# Editing a minibinder against a Cellvibrionaceae response regulator

The target is a response regulator from the bacterial family Cellvibrionaceae. Its binding site is a largely hydrophobic surface formed by helices, a short strand and neighboring loops, with polar side chains and exposed backbone groups available for hydrogen bonds.

Target sequence: MQTALVIEDNEMMAQALIGYLQKAFTGMAVSHCGSLAEARVSLADRQPNIVLLDLGLPDGNGTQLFVENYLNKVAWVIVVTIFDDEEHLFSALRAGASGYLLKDETDQRFIEALQGIVAGRPPLSPVIARAMMQHFRPKPLSSSLSPRELELLQLIAEGCSVRLAAEQMGLATNTAAGYLKAIYQKLQVNSRAEVTRKAVELGLVRSTPP

Starting binder, 77 residues: SMRFAFFLFESFMEQYGDFYTEKQLIGIKTYFAKMLIELYEQKKKNNDDDGEELEKELMYLIRRMIRTLIRVLKRKQ

Folding the sequences together gives this model.
């Protein structure tokens, strides 16, 4: 990892990205371009090991560099952008990007994501993985619960203790506790308040107006 | 890149796979497999000399995608 190129028109952001690269990789030689025109000249002259590429440049979309084959021999082309939606993500992915980072990541997260390159791990902002759910619409969450799990969830959300809910369902208390553990895992919640809020979101109990 | 596409698929399946039916998970795997093939053909067109090695990488990543799918499906049982 000897050289990097930052393609970014905003000077404050460019200096931040240069700093992140230097902190992530000791001795990294970093160059900077503020436009597609400058990037084409630089990439025709040299092939850096890492490119940090902004999509929104004053003279066009940064993905043009993929189509024009300026980036095909660069080992790591990481898109750095404000766009957190799946359309931009998949467009960058299909163009050939090696990673996708949001400009609003904290300094620490950005540096850690870049350091993952040493292990061969593509840099990816965590929030982008969630954007894929907008593209791949899941079934309603209530449909992932078994009938017994749904019954227990309703009782717990209505205020029953685990013991009382188990009694009403004809279950041993430890059996009901097992169902509740499964519900917590499936709903990704850690408290009774969270479970109740989830049950309201799923339409299983009537919500109290704020 | 093919490696980034696979990483995105793997991360998504592991974090969110439990929210999808088996049919949906197979569809997601197929979507990413098609994308890997597109990326493979794009790169092969630009660099003919590495075609055999590139094909081995494609097949390796597809096998890993199938293993990821199976792991997520077993977790849901």
């Amino acid at each position: 990892m000897q050289t990097a190129l930052v393609i970014e028109d905003n000077e404050m952001m460019a200096q931040a990205l240069i700093g992140y690269l230097q902190k992530a990789f000791t001795g990294m030689a970093v160059s900077h371009c503020g436009s597609l025109a400058e990037a084409r000249v630089s990439l025709a002259d040299r092939q850096p090991n890492i490119v940090l590429l902004d999509l929104g440049l004053p003279d066009g979309n940064g993905t043009q560099l993929f189509v024009e084959n300026y980036l095909n021999k660069v080992a790591w082309v990481i898109v750095v952008t404000i766009f957190d939606d799946e359309e931009h993500l998949f467009s960058a992915l299909r163009a050939g990007a090696s990673g996708y980072l949001l400009k609003d990541e904290t300094d620490q997260r950005f540096i850690e994501a870049l350091q993952g390159i040493v292990a061969g791990r593509p840099p990816l902002s965590p929030v982008i993985a969630r954007a894929m759910m907008q593209h791949f619409r899941p079934k309603p969450l209530s449909s992932s619960l078994s009938p017994r799990e749904l019954e227990l969830l309703q009782l717990i959300a209505e205020g029953c203790s685990v013991r009382l809910a188990a009694e009403q369902m004809g279950l041993a208390t430890n059996t009901a506790a097992g169902y509740l553990k499964a519900i917590y895992q499936k709903l990704q919640v850690n408290s009774r308040a969270e479970v109740t809020r989830k049950a309201v979101e799923l339409g299983l109990v009537r919500s109290t107006p704020p | 890149s093919m490696r980034f596409a696979f990483f995105l698929f793997e991360s998504f399946m592991e974090q969110y796979g439990d929210f999808y039916t088996e049919k949906q998970l197979i569809g997601i795997k197929t979507y990413f497999a098609k994308m890997l093939i597109e990326l493979y053909e794009q790169k092969k067109k630009n660099n003919d000399d590495d075609g055999e090695e590139l094909e081995k990488e494609l097949m390796y990543l597809i096998r890993r995608m199938i293993r990821t799918l199976i792991r997520v499906l077993k977790r849901k049982q």

All structures here are computed, and every change in binding is a prediction that no measurement has confirmed.

The starting binder engages the site with two helices. On the first, Phe4 lies against the target's Leu93, Tyr100, Pro122 and their neighbors. On the second, Tyr31 and Phe32 meet the target's Phe90 and Phe136, while Glu38 forms a salt bridge with target Arg94. Each mutant is made from, and compared with, the best design so far, called the baseline.

## Tyr16Met

Tyr16, on the binder's first helix, rests against target Ala129, Arg130 and Met133. With Tyr16Met in place, predicted binding stays level.

Methionine keeps only the contact with target Met133, which suggests that the ring's wider reach adds little. The baseline retains tyrosine.

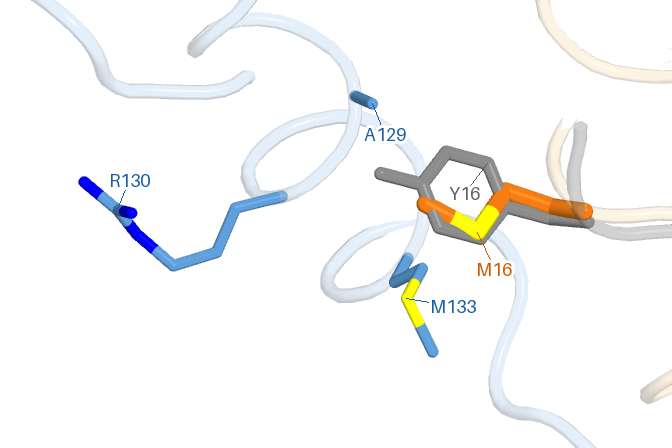
Tyr16Met is shown with target Ala129, Arg130 and Met133, with the old side chain in gray, the new one in orange and target residues in blue. Dashes in these pictures mark polar contacts in a single prediction; the discussion ignores those that don't recur across predictions.

## Thr21Asp

Thr21 sits in a binder loop and has no lasting contact with the target. In the Thr21Asp mutant, binding is predicted to be preserved.

The aspartate lies against target Lys139, and binder Gln24 gains a hydrogen bond to that lysine's backbone. An acid suits a lysine neighbor, but competition from water may cancel the benefit. The edit is not kept.

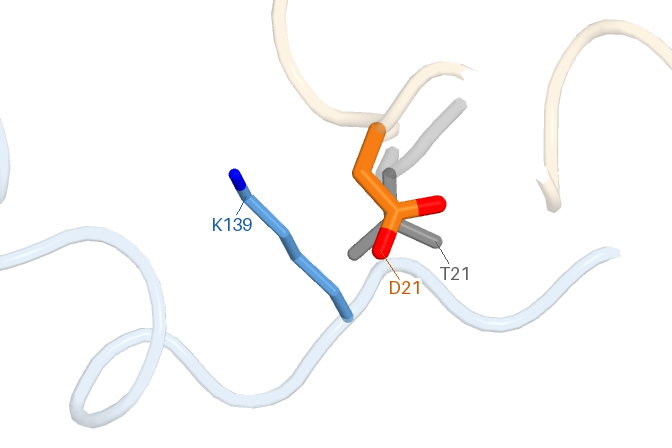
Thr21Asp is shown beside target Lys139.

## Tyr20Lys and Leu39Tyr

The binder's loop residue Tyr20 touches target Phe136 and Pro138 and hydrogen-bonds to the backbone of Phe136. Leu39, on the binder's second helix, leans on target Arg94. For the variant combining Tyr20Lys and Leu39Tyr, the computed verdict is a severely impaired binder.

No reliable bound arrangement emerges, so there are no new contacts to interpret. Losing the loop's ring or crowding position 39 could each be responsible. Both edits are discarded.

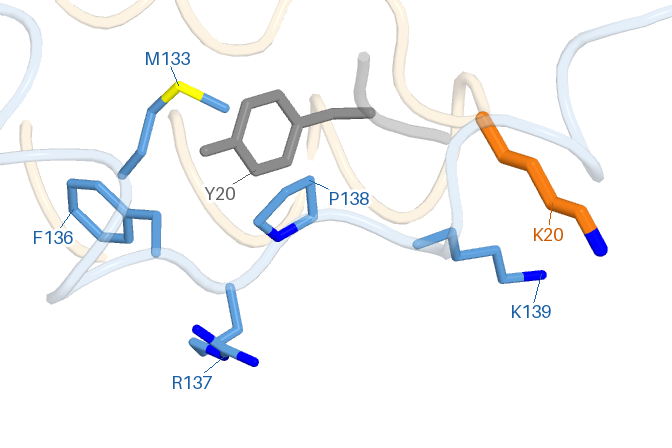
Tyr20Lys is overlaid on the earlier design's pose, with target Met133, Phe136, Arg137, Pro138 and Lys139.

## Met35Ile

Met35, on the binder's second helix, contacts target Phe90 and Leu93. With Met35Ile in place, predicted binding rises.

Isoleucine keeps both partners and also reaches target Arg94. Its branched side chain is less flexible than methionine's, so it may fill this hydrophobic patch while giving up less freedom of motion. Met35Ile enters the baseline.

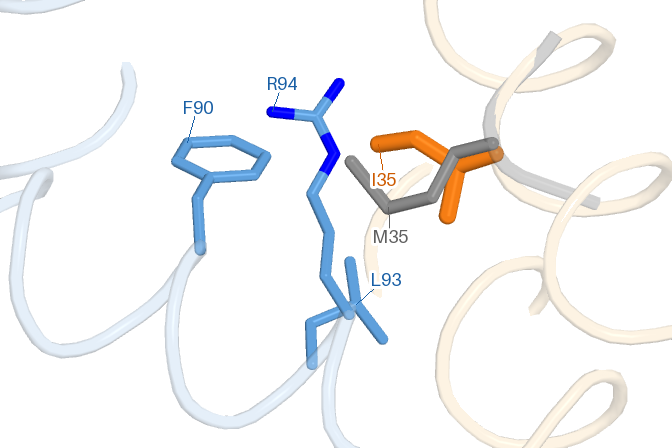
Met35Ile is shown with target Phe90, Leu93 and Arg94.

## Arg3Lys

Arg3, early in the binder's first helix, only grazes target Trp76, Gly120 and Pro122. The Arg3Lys mutant is expected to preserve binding.

Lysine just brushes target Pro122, and binder Tyr31 loses its packing against target His135. Exchanging one positive side chain for another at the rim seems to matter little, and the baseline is unchanged.

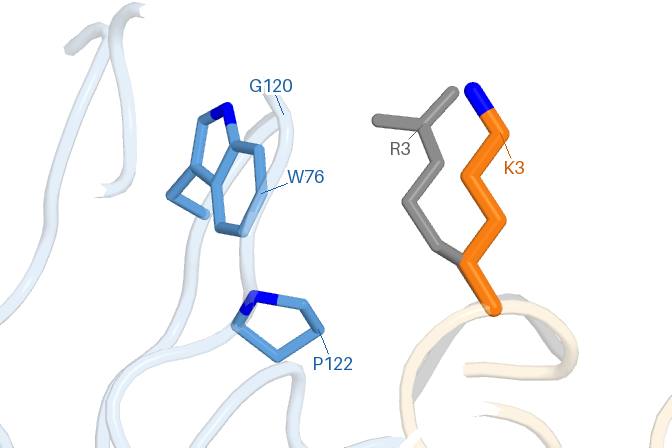
Arg3Lys is shown with target Trp76, Gly120 and Pro122.

## Phe4Ile and Ala5Val

On the binder's first helix, Phe4 nestles among target Leu93, Ala97 through Tyr100, Pro122 and Leu124, while Ala5 touches the same Leu93. For Phe4Ile together with Ala5Val, the predicted verdict is a much poorer binder.

The mutant cannot be placed on the target with confidence. Isoleucine may fail to cover the ring's broad footprint, valine may crowd a tight spot, and adjacent beta-branched residues can weaken a helix. The pair cannot separate these explanations, and neither edit is kept.

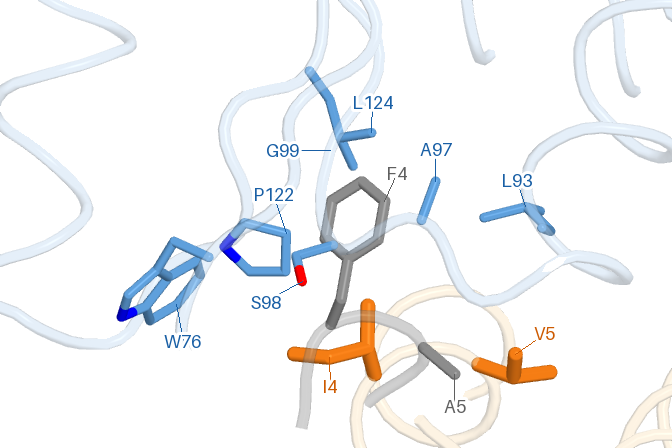
Phe4Ile and Ala5Val are shown with target residues including Leu93, Ala97, Pro122 and Leu124.

## Ser1Thr

Ser1, at the binder's tip, hydrogen-bonds through its backbone to the backbone of target Gly96 and Ala97. With Ser1Thr in place, modelled binding holds steady.

Threonine maintains this bonding and adds contact with target Ser98. Because the main chain supplies the bonds, either small side chain probably serves. Serine stays.

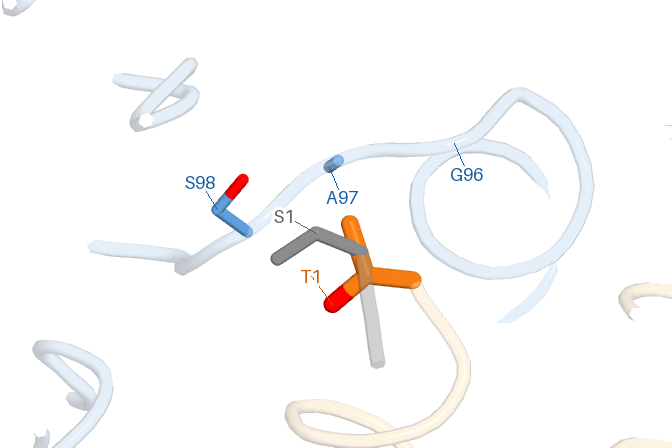
Ser1Thr is shown with target Gly96, Ala97 and Ser98.

## Tyr20Ile

In the current baseline, binder Tyr20 lies along target Phe136, Arg137 and Pro138 and hydrogen-bonds to the backbone of Phe136. In the Tyr20Ile mutant, predicted binding is greatly diminished.

Isoleucine loses these contacts and merely skims target Met133, although binder Phe4 picks up target Leu89. The loop appears to need tyrosine's long, flat side chain, a reading that also fits the earlier mutant containing Tyr20Lys. Tyrosine is retained.

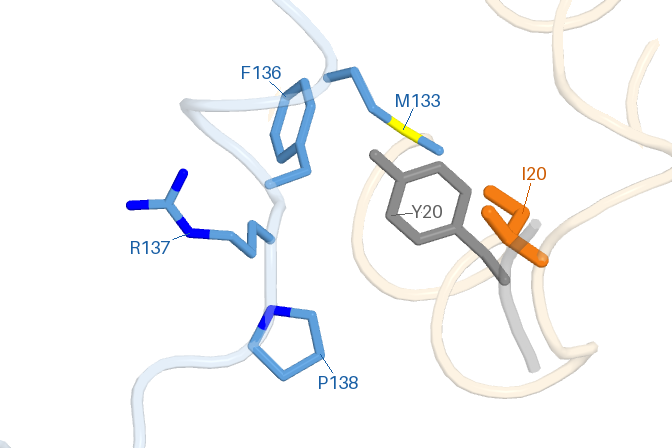
Tyr20Ile is shown with target Met133, Phe136, Arg137 and Pro138.

## Asn46Glu

Asn46, at the end of the binder's second helix, makes only glancing contact with target Asn69. The computed verdict on Asn46Glu is an equivalent binder.

Glutamate settles against target Asn72 instead. Trading one polar neighbor for another at the edge probably offers no net gain, and the edit is left behind.

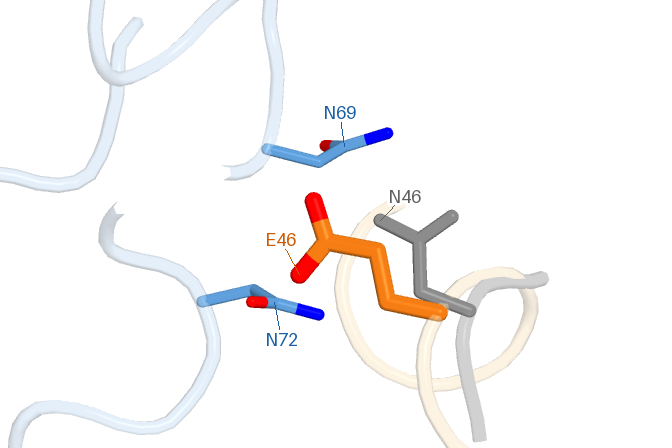
Asn46Glu is shown with target Asn69 and Asn72.

## Leu39His

Binder Leu39 rests against target Arg94. With Leu39His in place, predicted binding falls.

Histidine forms a hydrogen bond to the backbone of target Leu93, but binder Gln42 loses its bond to the backbone of target Arg94. Binder Leu8 and Ile35 also part from target Leu89 and Phe90, respectively. The polar ring seems to disturb more than its new bond repays, so leucine stays.

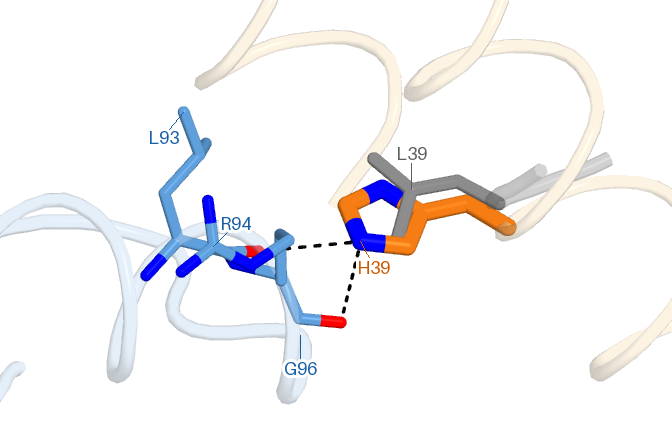
Leu39His is shown with target Leu93, Arg94 and Gly96.

## Asp18Trp and Gln42Arg

Asp18, on the binder's first helix, has no consistent target partner. Gln42, on its second, hydrogen-bonds to the backbone of target Arg94. In the mutant carrying Asp18Trp and Gln42Arg, predicted binding is enhanced.

Tryptophan reaches target Ser144 and Lys186, arginine keeps the backbone bond, and binder Phe19 gains contact with target Leu202. The large indole ring may extend the interface, but this comparison cannot divide the credit. Both edits join the baseline.

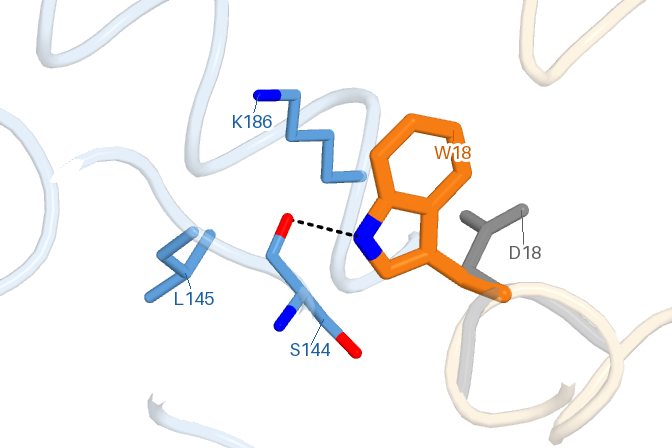
Asp18Trp is shown with target Ser144, Leu145 and Lys186, with the old binder overlaid on the new pose.

## Phe19Asn

Phe19 ends the binder's first helix, contacting target Leu141, Leu187 and Leu202 and sharing a main-chain hydrogen bond with target Lys139. The predicted verdict on Phe19Asn is an improved binder.

Asparagine only brushes target Met133, Pro138 and Lys139. Contacts shift along the helix: binder Ser11 gains target Leu124, binder Leu8 trades target Leu89 for Leu93, and binder Phe4 loses target Ala97 and Leu124. The helix may sit more comfortably, but the contacts do not clearly explain the gain. Phe19Asn is carried forward.

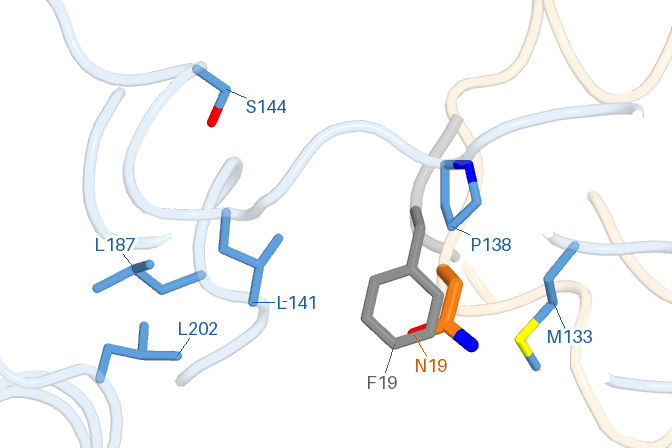
Phe19Asn is shown with target Met133, Pro138, Leu141, Ser144, Leu187 and Leu202.

## Asn47His

Asn47 lies in the loop after the binder's second helix, without persistent target contact. With Asn47His in place, predicted binding falls sharply.

The modelled complex is too uncertain for contacts to explain why. Asparagine readily adopts unusual backbone angles in turns, so an effect on the binder's own shape is one possibility. The edit is rejected.

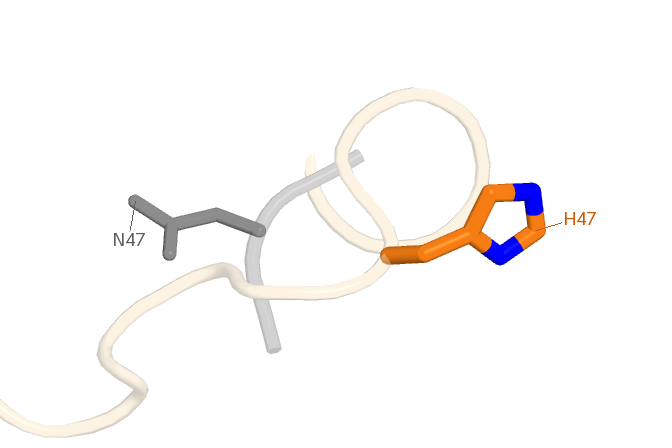
Asn47His is overlaid on the earlier design's pose, with no target residue near enough to draw.

## Leu39Asn

In this baseline, binder Leu39 lightly touches target Leu93 through Gly96. In the Leu39Asn mutant, computed binding is strongly diminished.

Like histidine, asparagine bonds to the backbone of target Leu93. Binder Phe4 and Asn46 also gain contact with target Ala97 and Asn72, respectively, so the contacts alone do not account for the loss. Both polar replacements suggest that leucine's nonpolar shape, or its preference for helices, is worth more than that bond. The baseline keeps Leu39.

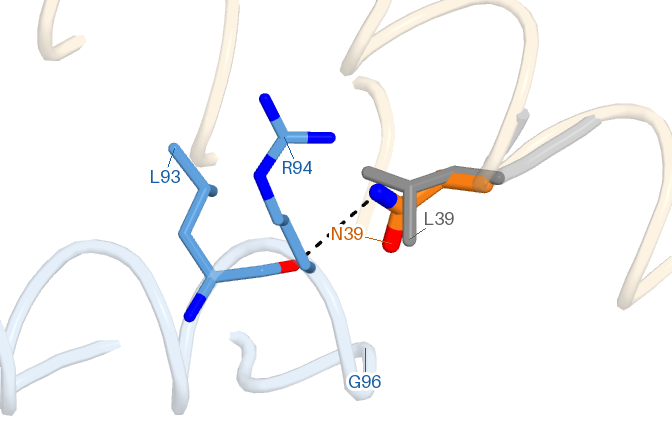
Leu39Asn is shown with target Leu93, Arg94 and Gly96, with the old binder overlaid on the new pose.

## Trp18Asp

Binder Trp18 now only grazes target Gln188. Trp18Asp restores the starting residue while leaving binder Arg42 in place. The predicted verdict is a far weaker binder.

Aspartate finds no stable partner. Target Leu124 exchanges binder Ser11 for binder Phe4 and Leu8, and Phe4 regains target Ala97. This reversal isolates tryptophan as important in the current design, perhaps because it stabilizes or positions the helix. Trp18 stays.

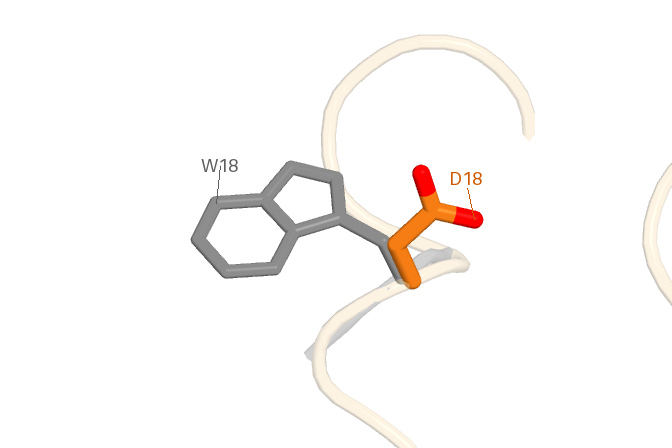
Trp18Asp is shown with the old binder overlaid on the new pose and no target residue near enough to draw.

## Ile28Phe

Ile28, on the binder's second helix, sits against target Phe136. With Ile28Phe in place, expected binding drops steeply.

No trustworthy pose is obtained. Binder Tyr20, Tyr31 and Phe32 already surround target Phe136, so another ring may not fit. Isoleucine is retained.

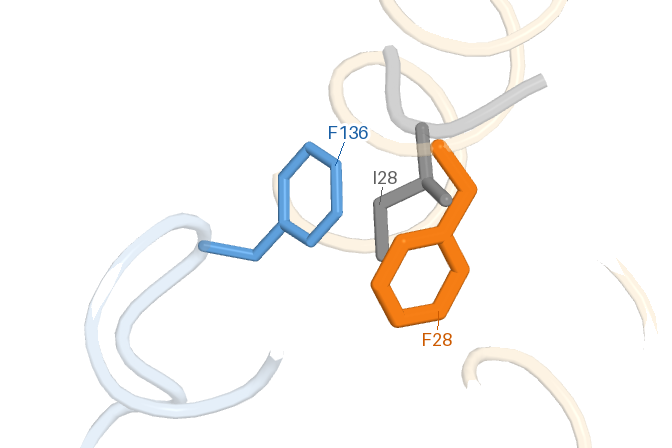
Ile28Phe is overlaid on the earlier design's pose beside target Phe136.

## The resulting design

The best design carries Asp18Trp, Phe19Asn, Met35Ile and Gln42Arg. It is predicted to bind far better than the starting binder, and its interface is modelled with confidence.

Final sequence: SMRFAFFLFESFMEQYGWNYTEKQLIGIKTYFAKILIELYERKKKNNDDDGEELEKELMYLIRRMIRTLIRVLKRKQ

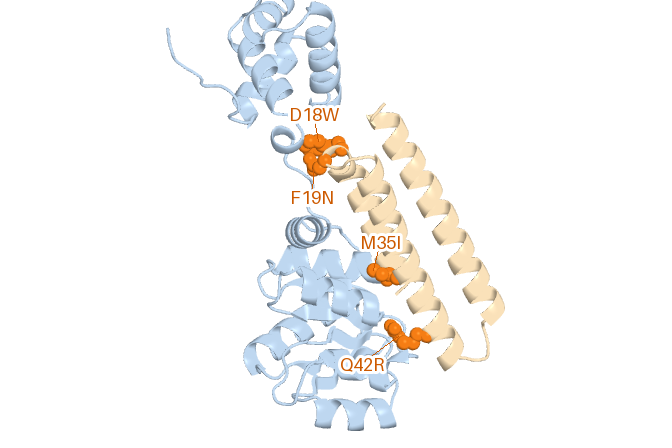
The whole final complex is shown with the target in pale blue, the binder in pale orange and the side chains that differ from the start as orange spheres.

## What this target wants from a binder

The predictions favor a closely fitted hydrophobic face. Binder Phe4, Ala5 and Leu8 gather around target Leu93, and the aromatic-plus-small pairing at positions 4 and 5 is best left intact. Binder Tyr20, Ile28, Tyr31 and Phe32 enclose target Phe136, with tyrosine preferred at 20 and isoleucine over a larger ring at 28. Near target Leu93 and Arg94, the favored binder residues are aliphatic: isoleucine at 35 and leucine at 39.

Polar contacts border this face. Binder Ser1 pairs with the target backbone, while binder Glu38 and Arg42 hold target Arg94 through a salt bridge and a bond to its backbone, though neither of those two is tested alone. The predictions also favor tryptophan at binder position 18 and asparagine at 19, despite their sparse contacts. The substitutions tried at positions 1, 3, 16, 21 and 46 make little predicted difference.

The changes to avoid in the binder are removing the ring at 18 or 20, adding bulk at 28, and trading leucine at 39 for a polar hydrogen-bonding residue. Histidine at 47 is also disfavored, a reminder that a position without target contacts is not necessarily free to change.